The target is an ester cyclase from Sphingomonadaceae.

Target sequence: MSAPALAGPAENSETGKRVFLEKMGQGRFDRLDEIYGPGFVAHGVDRSYTLDEDNASGKEWRRAVPDLKVEVLRTVAEGDFVAVYWHASGTNSVAAAGLPGLGGKAAMDGMTFFRFENGRIVEEWSVMDIATMMRQLAPPPKP

Starting nanobody, numbered sequentially along the chain: QVQLQESGGGLVQAGGSLRLSCAASGNIDLSYAMGWYRQAPGKEREFVAAIFTEDLPLYADSVKGRFTISRDNAKNTVYLQMNSLKPEDTAVYYCASGFNFYWGQGTQVTVSS

The two are predicted to dock like this:
Amino acid sequence: MSAPALAGPAENSETGKRVFLEKMGQGRFDRLDEIYGPGFVAHGVDRSYTLDEDNASGKEWRRAVPDLKVEVLRTVAEGDFVAVYWHASGTNSVAAAGLPGLGGKAAMDGMTFFRFENGRIVEEWSVMDIATMMRQLAPPPKP
Amino acid sequence: QVQLQESGGGLVQAGGSLRLSCAASGNIDLSYAMGWYRQAPGKEREFVAAIFTEDLPLYADSVKGRFTISRDNAKNTVYLQMNSLKPEDTAVYYCASGFNFYWGQGTQVTVSS
């Protein structure tokens, strides 16, 4: 029977990577209590989002890009915070998540900042280069 | 909370025009596109048009040259001007954000021959 233990920055970094490698990259939405803590909030520009809302958005992204692959390029962890630099890529073959579904490349870099309590994510901030991705989604002009 | 409200649908003769509106309550995140989708009975939902923070429009091939998407940031509103309408444009039209979290109830567009 494992005892509860306080996670350090290295353990928090591994948990933060699971968001991108497991939840988003593999569609594993069934173990989120191992990743997220009570009172989780994702901060947007104009409002905050609950875990349920954040998960619904993630599922729509996976629907829009069924071959989605997500790579973690770098992590930095200090204190209760983890920053993750990630790259997502695939083919936008389905009209979902605000994407047109025209078969274009869906690729972008992003940076996500997590705050941890008791080894679980309780806050999230993200930036990602959606504008560059949207320009890729148009089909190329016919020759 | 962000909510999206579509309006401006109706019945129109082929060759006619309609202008759809999508009003967003709350601020729109400038990192996300706003767009229009449509769904005809028995068909998959399909992309129509999108516009994002640099006013870069994107259109489905089936509507290029006939439809124009635009944004009024002061009103938090996105418009779809639909000209030269065809019976094949008949569908429920939905506005959506880049998160695709909110879909309104849609606005019916019916184009009679």
């Amino acid at each position: 029977m494992s005892a509860p233990a306080l996670a350090g920055p290295a353990e928090n970094s591994e948990t933060g990577k699971r968001v991108f490698l497991e939840k988003m990259g593999q569609g594993r939405f069934d173990r989120l209590d191992e990743i997220y803590g009570p009172g989780f909030v994702a901060h947007g520009v104009d409002r905050s989002y609950t875990l349920d809302e954040d998960n619904a958005s993630g599922k729509e992204w996976r629907r829009a890009v069924p071959d989605l692959k997500v790579e973690v390029l770098r992590t930095v962890a200090e204190g209760d915070f983890v920053a993750v630099y990630w790259h997502a890529s695939g083919t936008n073959s389905v009209a979902a998540a605000g994407l047109p579904g025209l078969g274009g490349k869906a690729a972008m870099d992003g940076m996500t900042f997590f705050r941890f309590e008791n080894g679980r994510i309780v806050e999230e901030w993200s930036v990602m280069d959606i504008a560059t991705m949207m320009r890729q989604l148009a089909p190329p002009p016919k020759p | 909370q962000v909510q999206l409200q579509e309006s401006g649908g109706g019945l129109v003769q082929a060759g006619g025009s309609l202008r759809l509106s999508c009003a967003a309550s709350g601020n729109i995140d400038l990192s996300y596109a706003m767009g229009w989708y449509r769904q005809a009975p028995g068909k998959e939902r399909e992309f129509v048009a999108a516009i994002f923070t640099e006013d870069l429009p994107l259109y489905a091939d089936s509507v290029k040259g006939r439809f124009t998407i635009s944004r009024d940031n002061a009103k938090n509103t996105v418009y779809l001007q639909m000209n030269s309408l065809k019976p094949e444009d008949t569908a429920v039209y939905y506005c959506a954000s880049g998160f695709n979290f909110y879909w309104g109830q849609g606005t019916q567009v019916t184009v009679s021959s």

All structures and binding effects described here are inferred by computation, not measured.

## Variant 1: F99Y

F99Y adds a hydroxyl to an aromatic ring in the binder's CDR3. The starting design has no reliable pose, so F99 has no assignable contacts. With F99Y applied, predicted binding is roughly maintained. The pose remains uncertain, and the starting sequence stays as the working design.

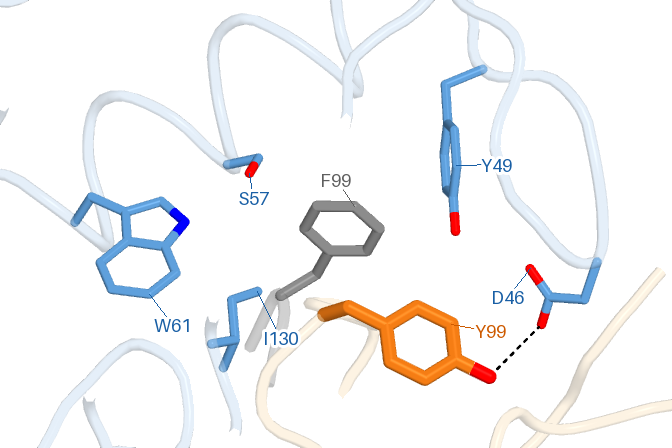
F99Y with target D46, Y49, S57, W61 and I130, showing the old side chain in gray, the new in orange and target residues in blue. Dashes in these pictures mark polar contacts in a single prediction; the text counts only contacts that most of the models share.

## Variant 2: Y59S

Y59S swaps a CDR2 tyrosine, whose partners are unknown, for a small polar residue. The prediction classes this variant as affinity-reducing, and it is dropped. Neither version docks convincingly, so contacts cannot explain the loss.

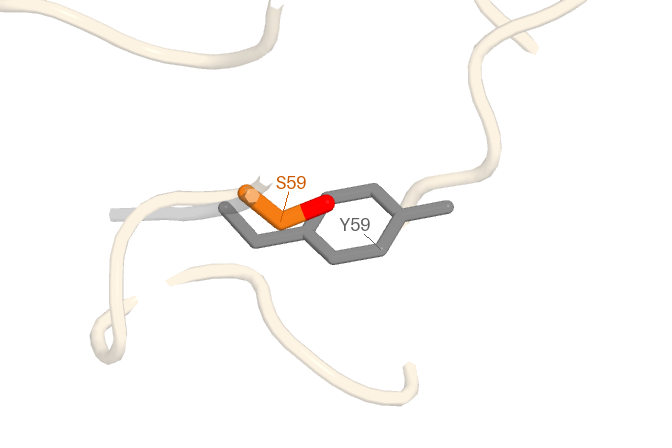
Y59S, with no target residue near enough to draw.

## Variant 3: L58R

L58R puts a positive charge in place of a CDR2 leucine with no established contacts. According to the prediction, it makes the binder worse at holding the target. No dependable pose emerges, though the position may prefer a nonpolar side chain. Leucine stays.

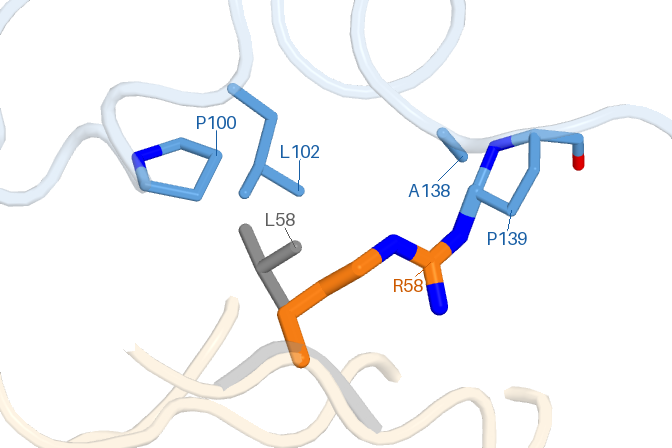
L58R with target P100, L102, A138 and P139, the old binder overlaid on the new pose.

## Variant 4: F99H

F99H replaces the CDR3 phenylalanine, whose contacts are undefined, with a smaller, more polar ring. Binding-wise, the variant is predicted to be impaired and is set aside. Its placement is also uncertain, so lost hydrophobicity is only a tentative explanation.

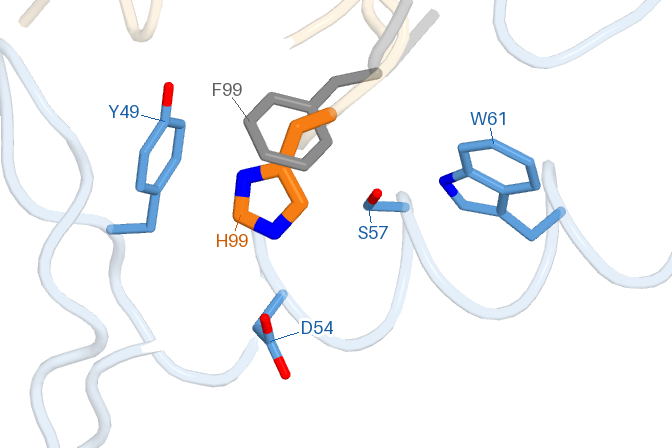
F99H with target Y49, D54, S57 and W61.

## Variant 5: S31K

S31K introduces a long, positive side chain at a CDR1 serine with no known partners. The computed comparison places it about level with the working design. The binder finds no clear docking position, and the edit is not kept.

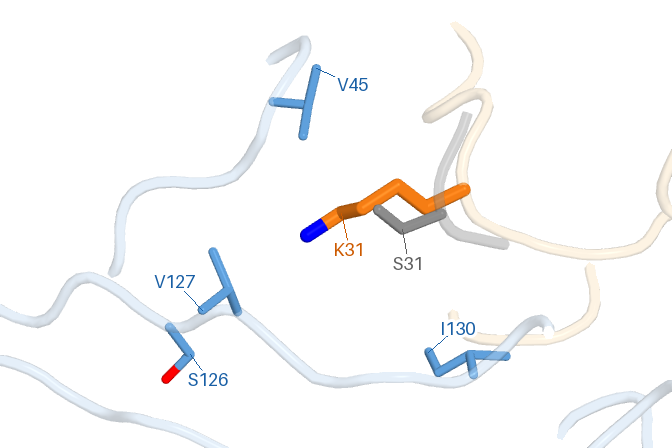
S31K with target V45, S126, V127 and I130.

## Variant 6: N100G

N100G removes the side chain of a CDR3 asparagine whose contacts cannot be assigned. With N100G applied, binding is expected to be reduced, so asparagine stays. Glycine may loosen the loop, but there is no trustworthy pose to check this against.

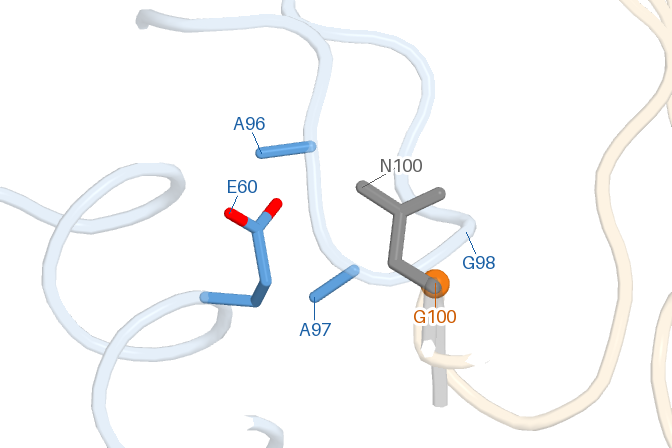
N100G with target E60, A96, A97 and G98.

## Variant 7: L58F

L58F exchanges the CDR2 leucine, which has no defined contacts, for an aromatic ring. The prediction classes it as strongly affinity-enhancing, and it becomes the working design.

The binder now has a credible pose, with F58 resting against target P100, L102, M134, L137 and A138. These residues form a nonpolar patch where a loop meets the end of a helix. A flat ring probably covers it more fully than leucine, without the cost of burying arginine's charge.

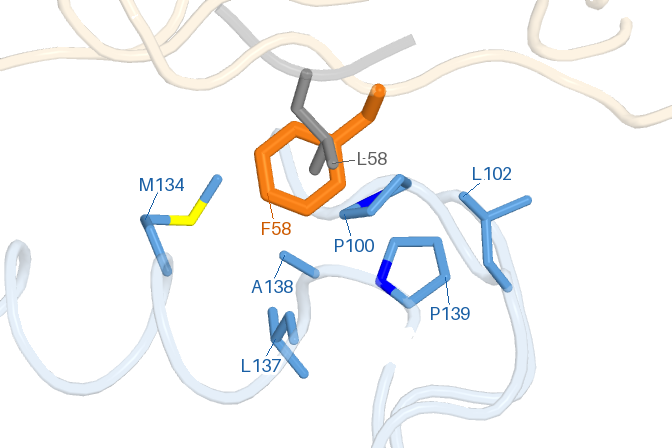
L58F with target P100, L102, M134, L137, A138 and P139.

## Variant 8: S31N

S31N changes the CDR1 serine, which makes no consistent contact with the target, to an amide. According to the prediction, it makes the binder better at holding the target, and it is carried forward. N31 has no consistent partner either, and binder D29 loses its packing against target V45. The contacts do not explain the gain.

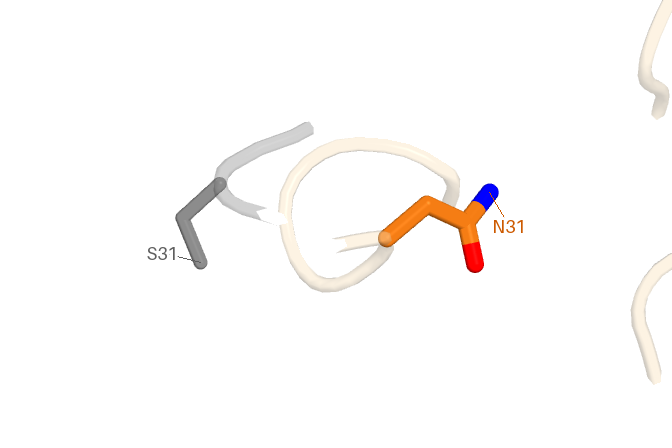
S31N, the old binder overlaid on the new pose, with no target residue near enough to draw.

## Variant 9: F58W

F58W enlarges the CDR2 ring that lies against target P100, L102, M134, L137 and A138. Binding-wise, the variant is predicted to be severely impaired, and its pose is no longer reliable. Tryptophan's double ring is probably too bulky or the wrong shape for this patch. F58 is retained.

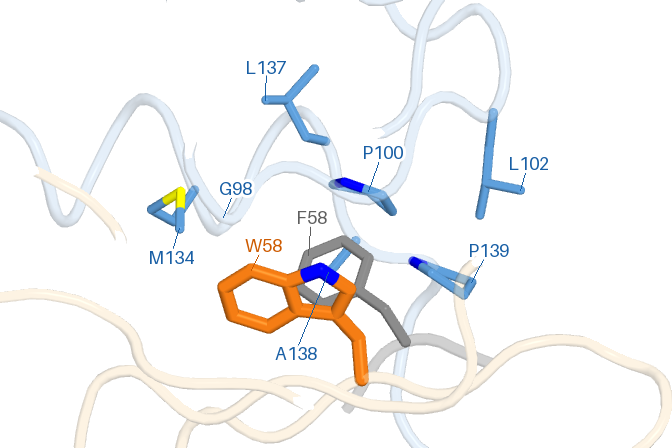
F58W with target G98, P100, L102, M134, L137 and A138.

## Variant 10: F101G

F101G removes a CDR3 ring that sits against target R47, Y49 and E53. The computed comparison places it far below the working design, and it is discarded. The binder loses its defined pose, probably because glycine both gives up the packing and makes the loop more flexible.

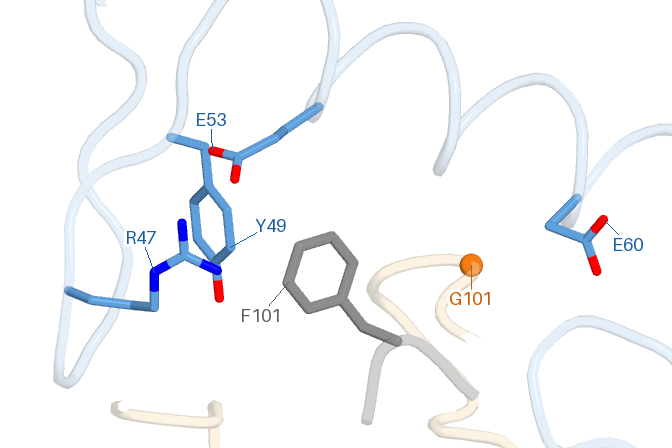
F101G with target R47, Y49, E53 and E60.

## Variant 11: F101R

F101R replaces the same ring, beside target R47, Y49 and E53, with a long, charged side chain. With F101R applied, predicted binding is enhanced, and the edit joins the working design.

R101 keeps the packing on target Y49, gives up the other two contacts and hydrogen-bonds to target S57. Binder D29 also regains its contact with target V45. Arginine probably suits this partly polar surface because its stem can pack while its tip donates a hydrogen bond.

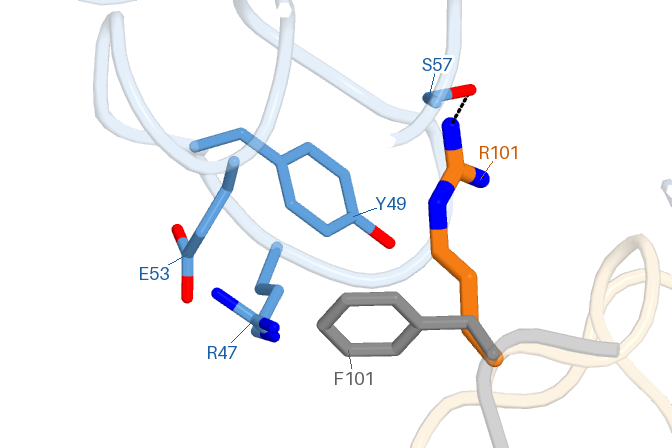
F101R with target R47, Y49, E53 and S57.

## Variant 12: N100A

N100A shortens the CDR3 asparagine that brushes the target loop at A96, A97 and G98. The prediction classes it as affinity-reducing, so it is not adopted. Alanine only grazes target A97 and G98. That small change hardly accounts for the loss, but since glycine also fares worse, the asparagine side chain may help shape CDR3.

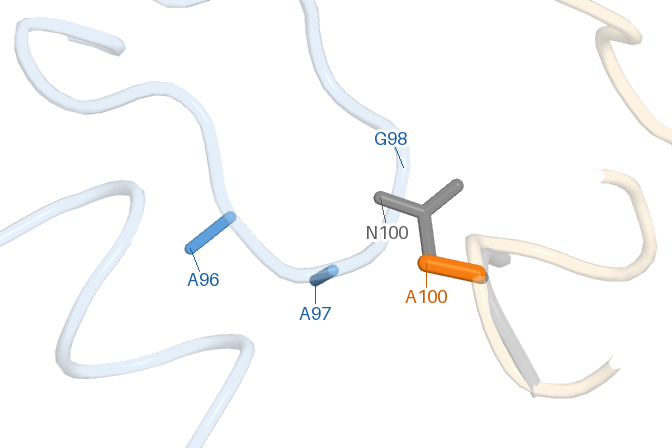
N100A with target A96, A97 and G98.

## Variant 13: A33P

A33P places proline at a CDR1 alanine that only just reaches target M134. According to the prediction, it makes the binder better at holding the target, and it is kept. P33 packs properly against that methionine, which binder F58 also contacts. The ring likely adds nonpolar surface here and may stiffen the backbone too.

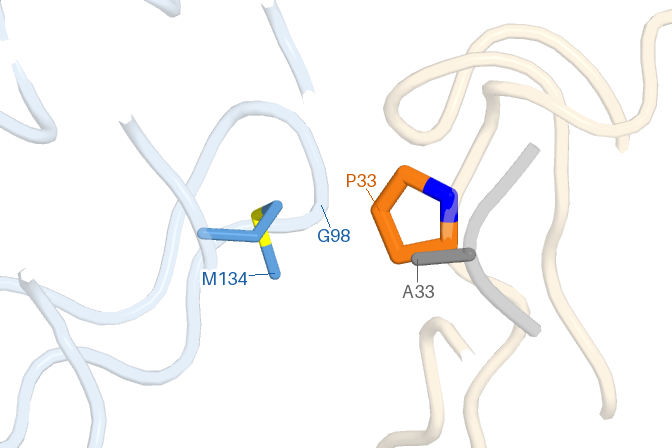
A33P with target G98 and M134.

## Variant 14: Y102R

Y102R replaces a CDR3 tyrosine that hydrogen-bonds to target D46, R47 and Y49 and also packs on D46. Binding-wise, the variant is predicted to be impaired, so tyrosine stays.

R102 forms a salt bridge with target D46 but brings its charge close to target R47. Binder N27 loses its hydrogen bond to the target V45 backbone and its packing on D46, while binder Y32 and F99 pick up target I130 and L99, respectively. Repulsion and the lost hydrogen bonds probably outweigh these gains.

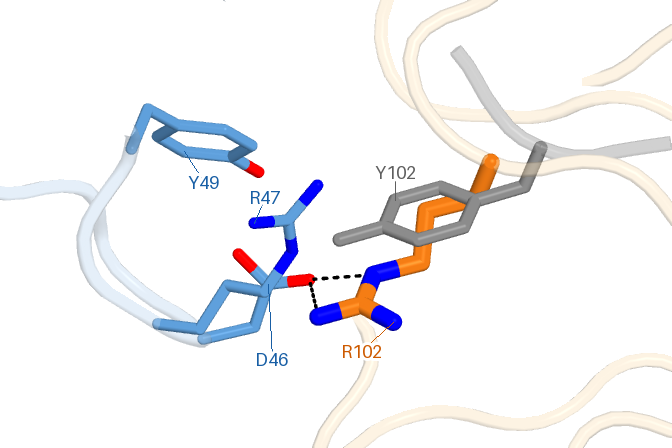
Y102R with target D46, R47 and Y49.

## Variant 15: R101N

R101N puts a short amide in place of the CDR3 arginine that packs on target Y49 and hydrogen-bonds to target S57. The computed comparison places it below the working design, and arginine is retained.

N101 makes only glancing contact with Y49 and no bond to S57, so it is probably too short. New packing of binder Y32 on target I130, and of binder F99 on target L99 and M133, apparently does not compensate.

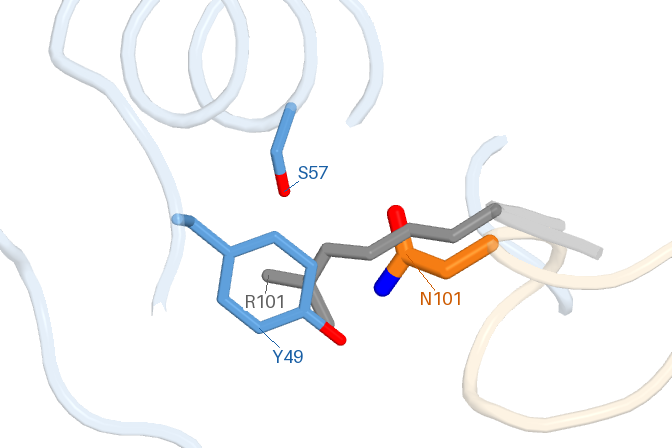
R101N with target Y49 and S57.

## Variant 16: F99V

F99V trades the CDR3 ring that contacts target W61, A97 and I130 for a small, branched side chain. With F99V applied, predicted binding is about the same, and the working design keeps phenylalanine.

V99 holds on to target W61 and A97 and exchanges I130 for S57. Binder Y32 takes up target I130, while binder P33 packs on target G98 and binder N100 hydrogen-bonds to its backbone. These adjustments may offset the missing ring.

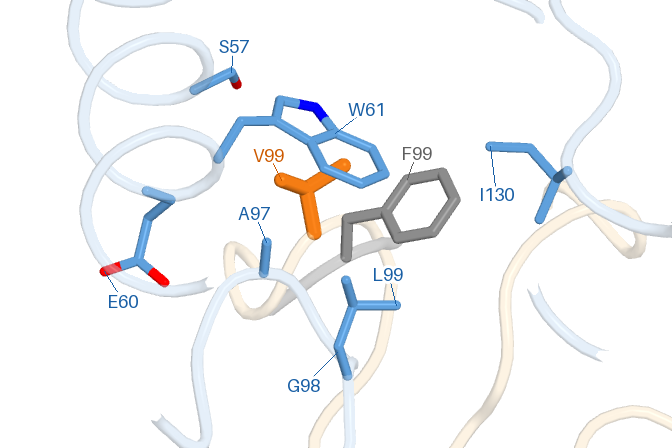
F99V with target S57, W61, A97, G98 and I130.

## The final design and what the target favors

The best design overall carries S31N, A33P, L58F and F101R. It is predicted to bind far better than the starting nanobody, with a confidently modelled interface.

Final sequence: QVQLQESGGGLVQAGGSLRLSCAASGNIDLNYPMGWYRQAPGKEREFVAAIFTEDLPFYADSVKGRFTISRDNAKNTVYLQMNSLKPEDTAVYYCASGFNRYWGQGTQVTVSS

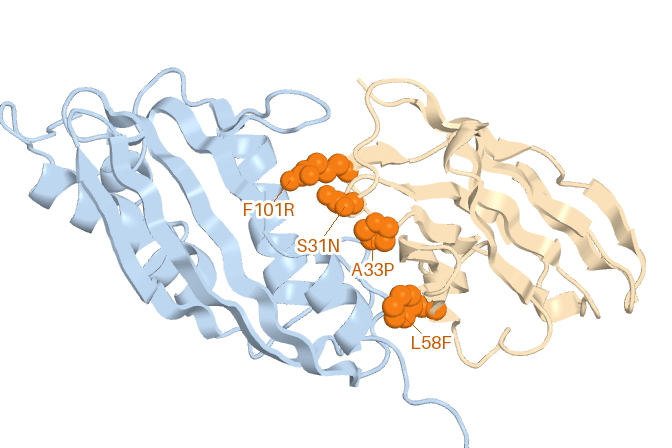
The final complex, with the target in pale blue, the binder in pale orange and side chains that differ from the start as orange spheres.

The predictions favor closely fitted nonpolar side chains around target M134 and the loop carrying P100. Binder position 58 is the anchor, where phenylalanine does much better than leucine or tryptophan and arginine does worse than leucine. Proline at 33 adds packing on target M134. Binder F52 and L56 on the same helix, and framework F47 on target A95 and P100, extend this surface, though they are not varied.

On the more polar surface from target V45 to S57, the predictions favor reach and hydrogen bonding. Binder position 101 wants a side chain large enough to pack on target Y49, preferably arginine, which also reaches S57. Position 102 favors tyrosine's hydrogen bonds over a positive charge next to target R47, and binder N27 and D29 add contacts with target V45 and D46.

Binder position 99, against target W61, appears to accept phenylalanine, valine or tyrosine but not histidine, although the last two are judged without a reliable pose. Asparagine is preferred at 31 and 100 for reasons the contacts leave open. The predictions argue against serine at 59, glycine or alanine at 100, glycine or asparagine at 101, and bulk beyond phenylalanine at 58.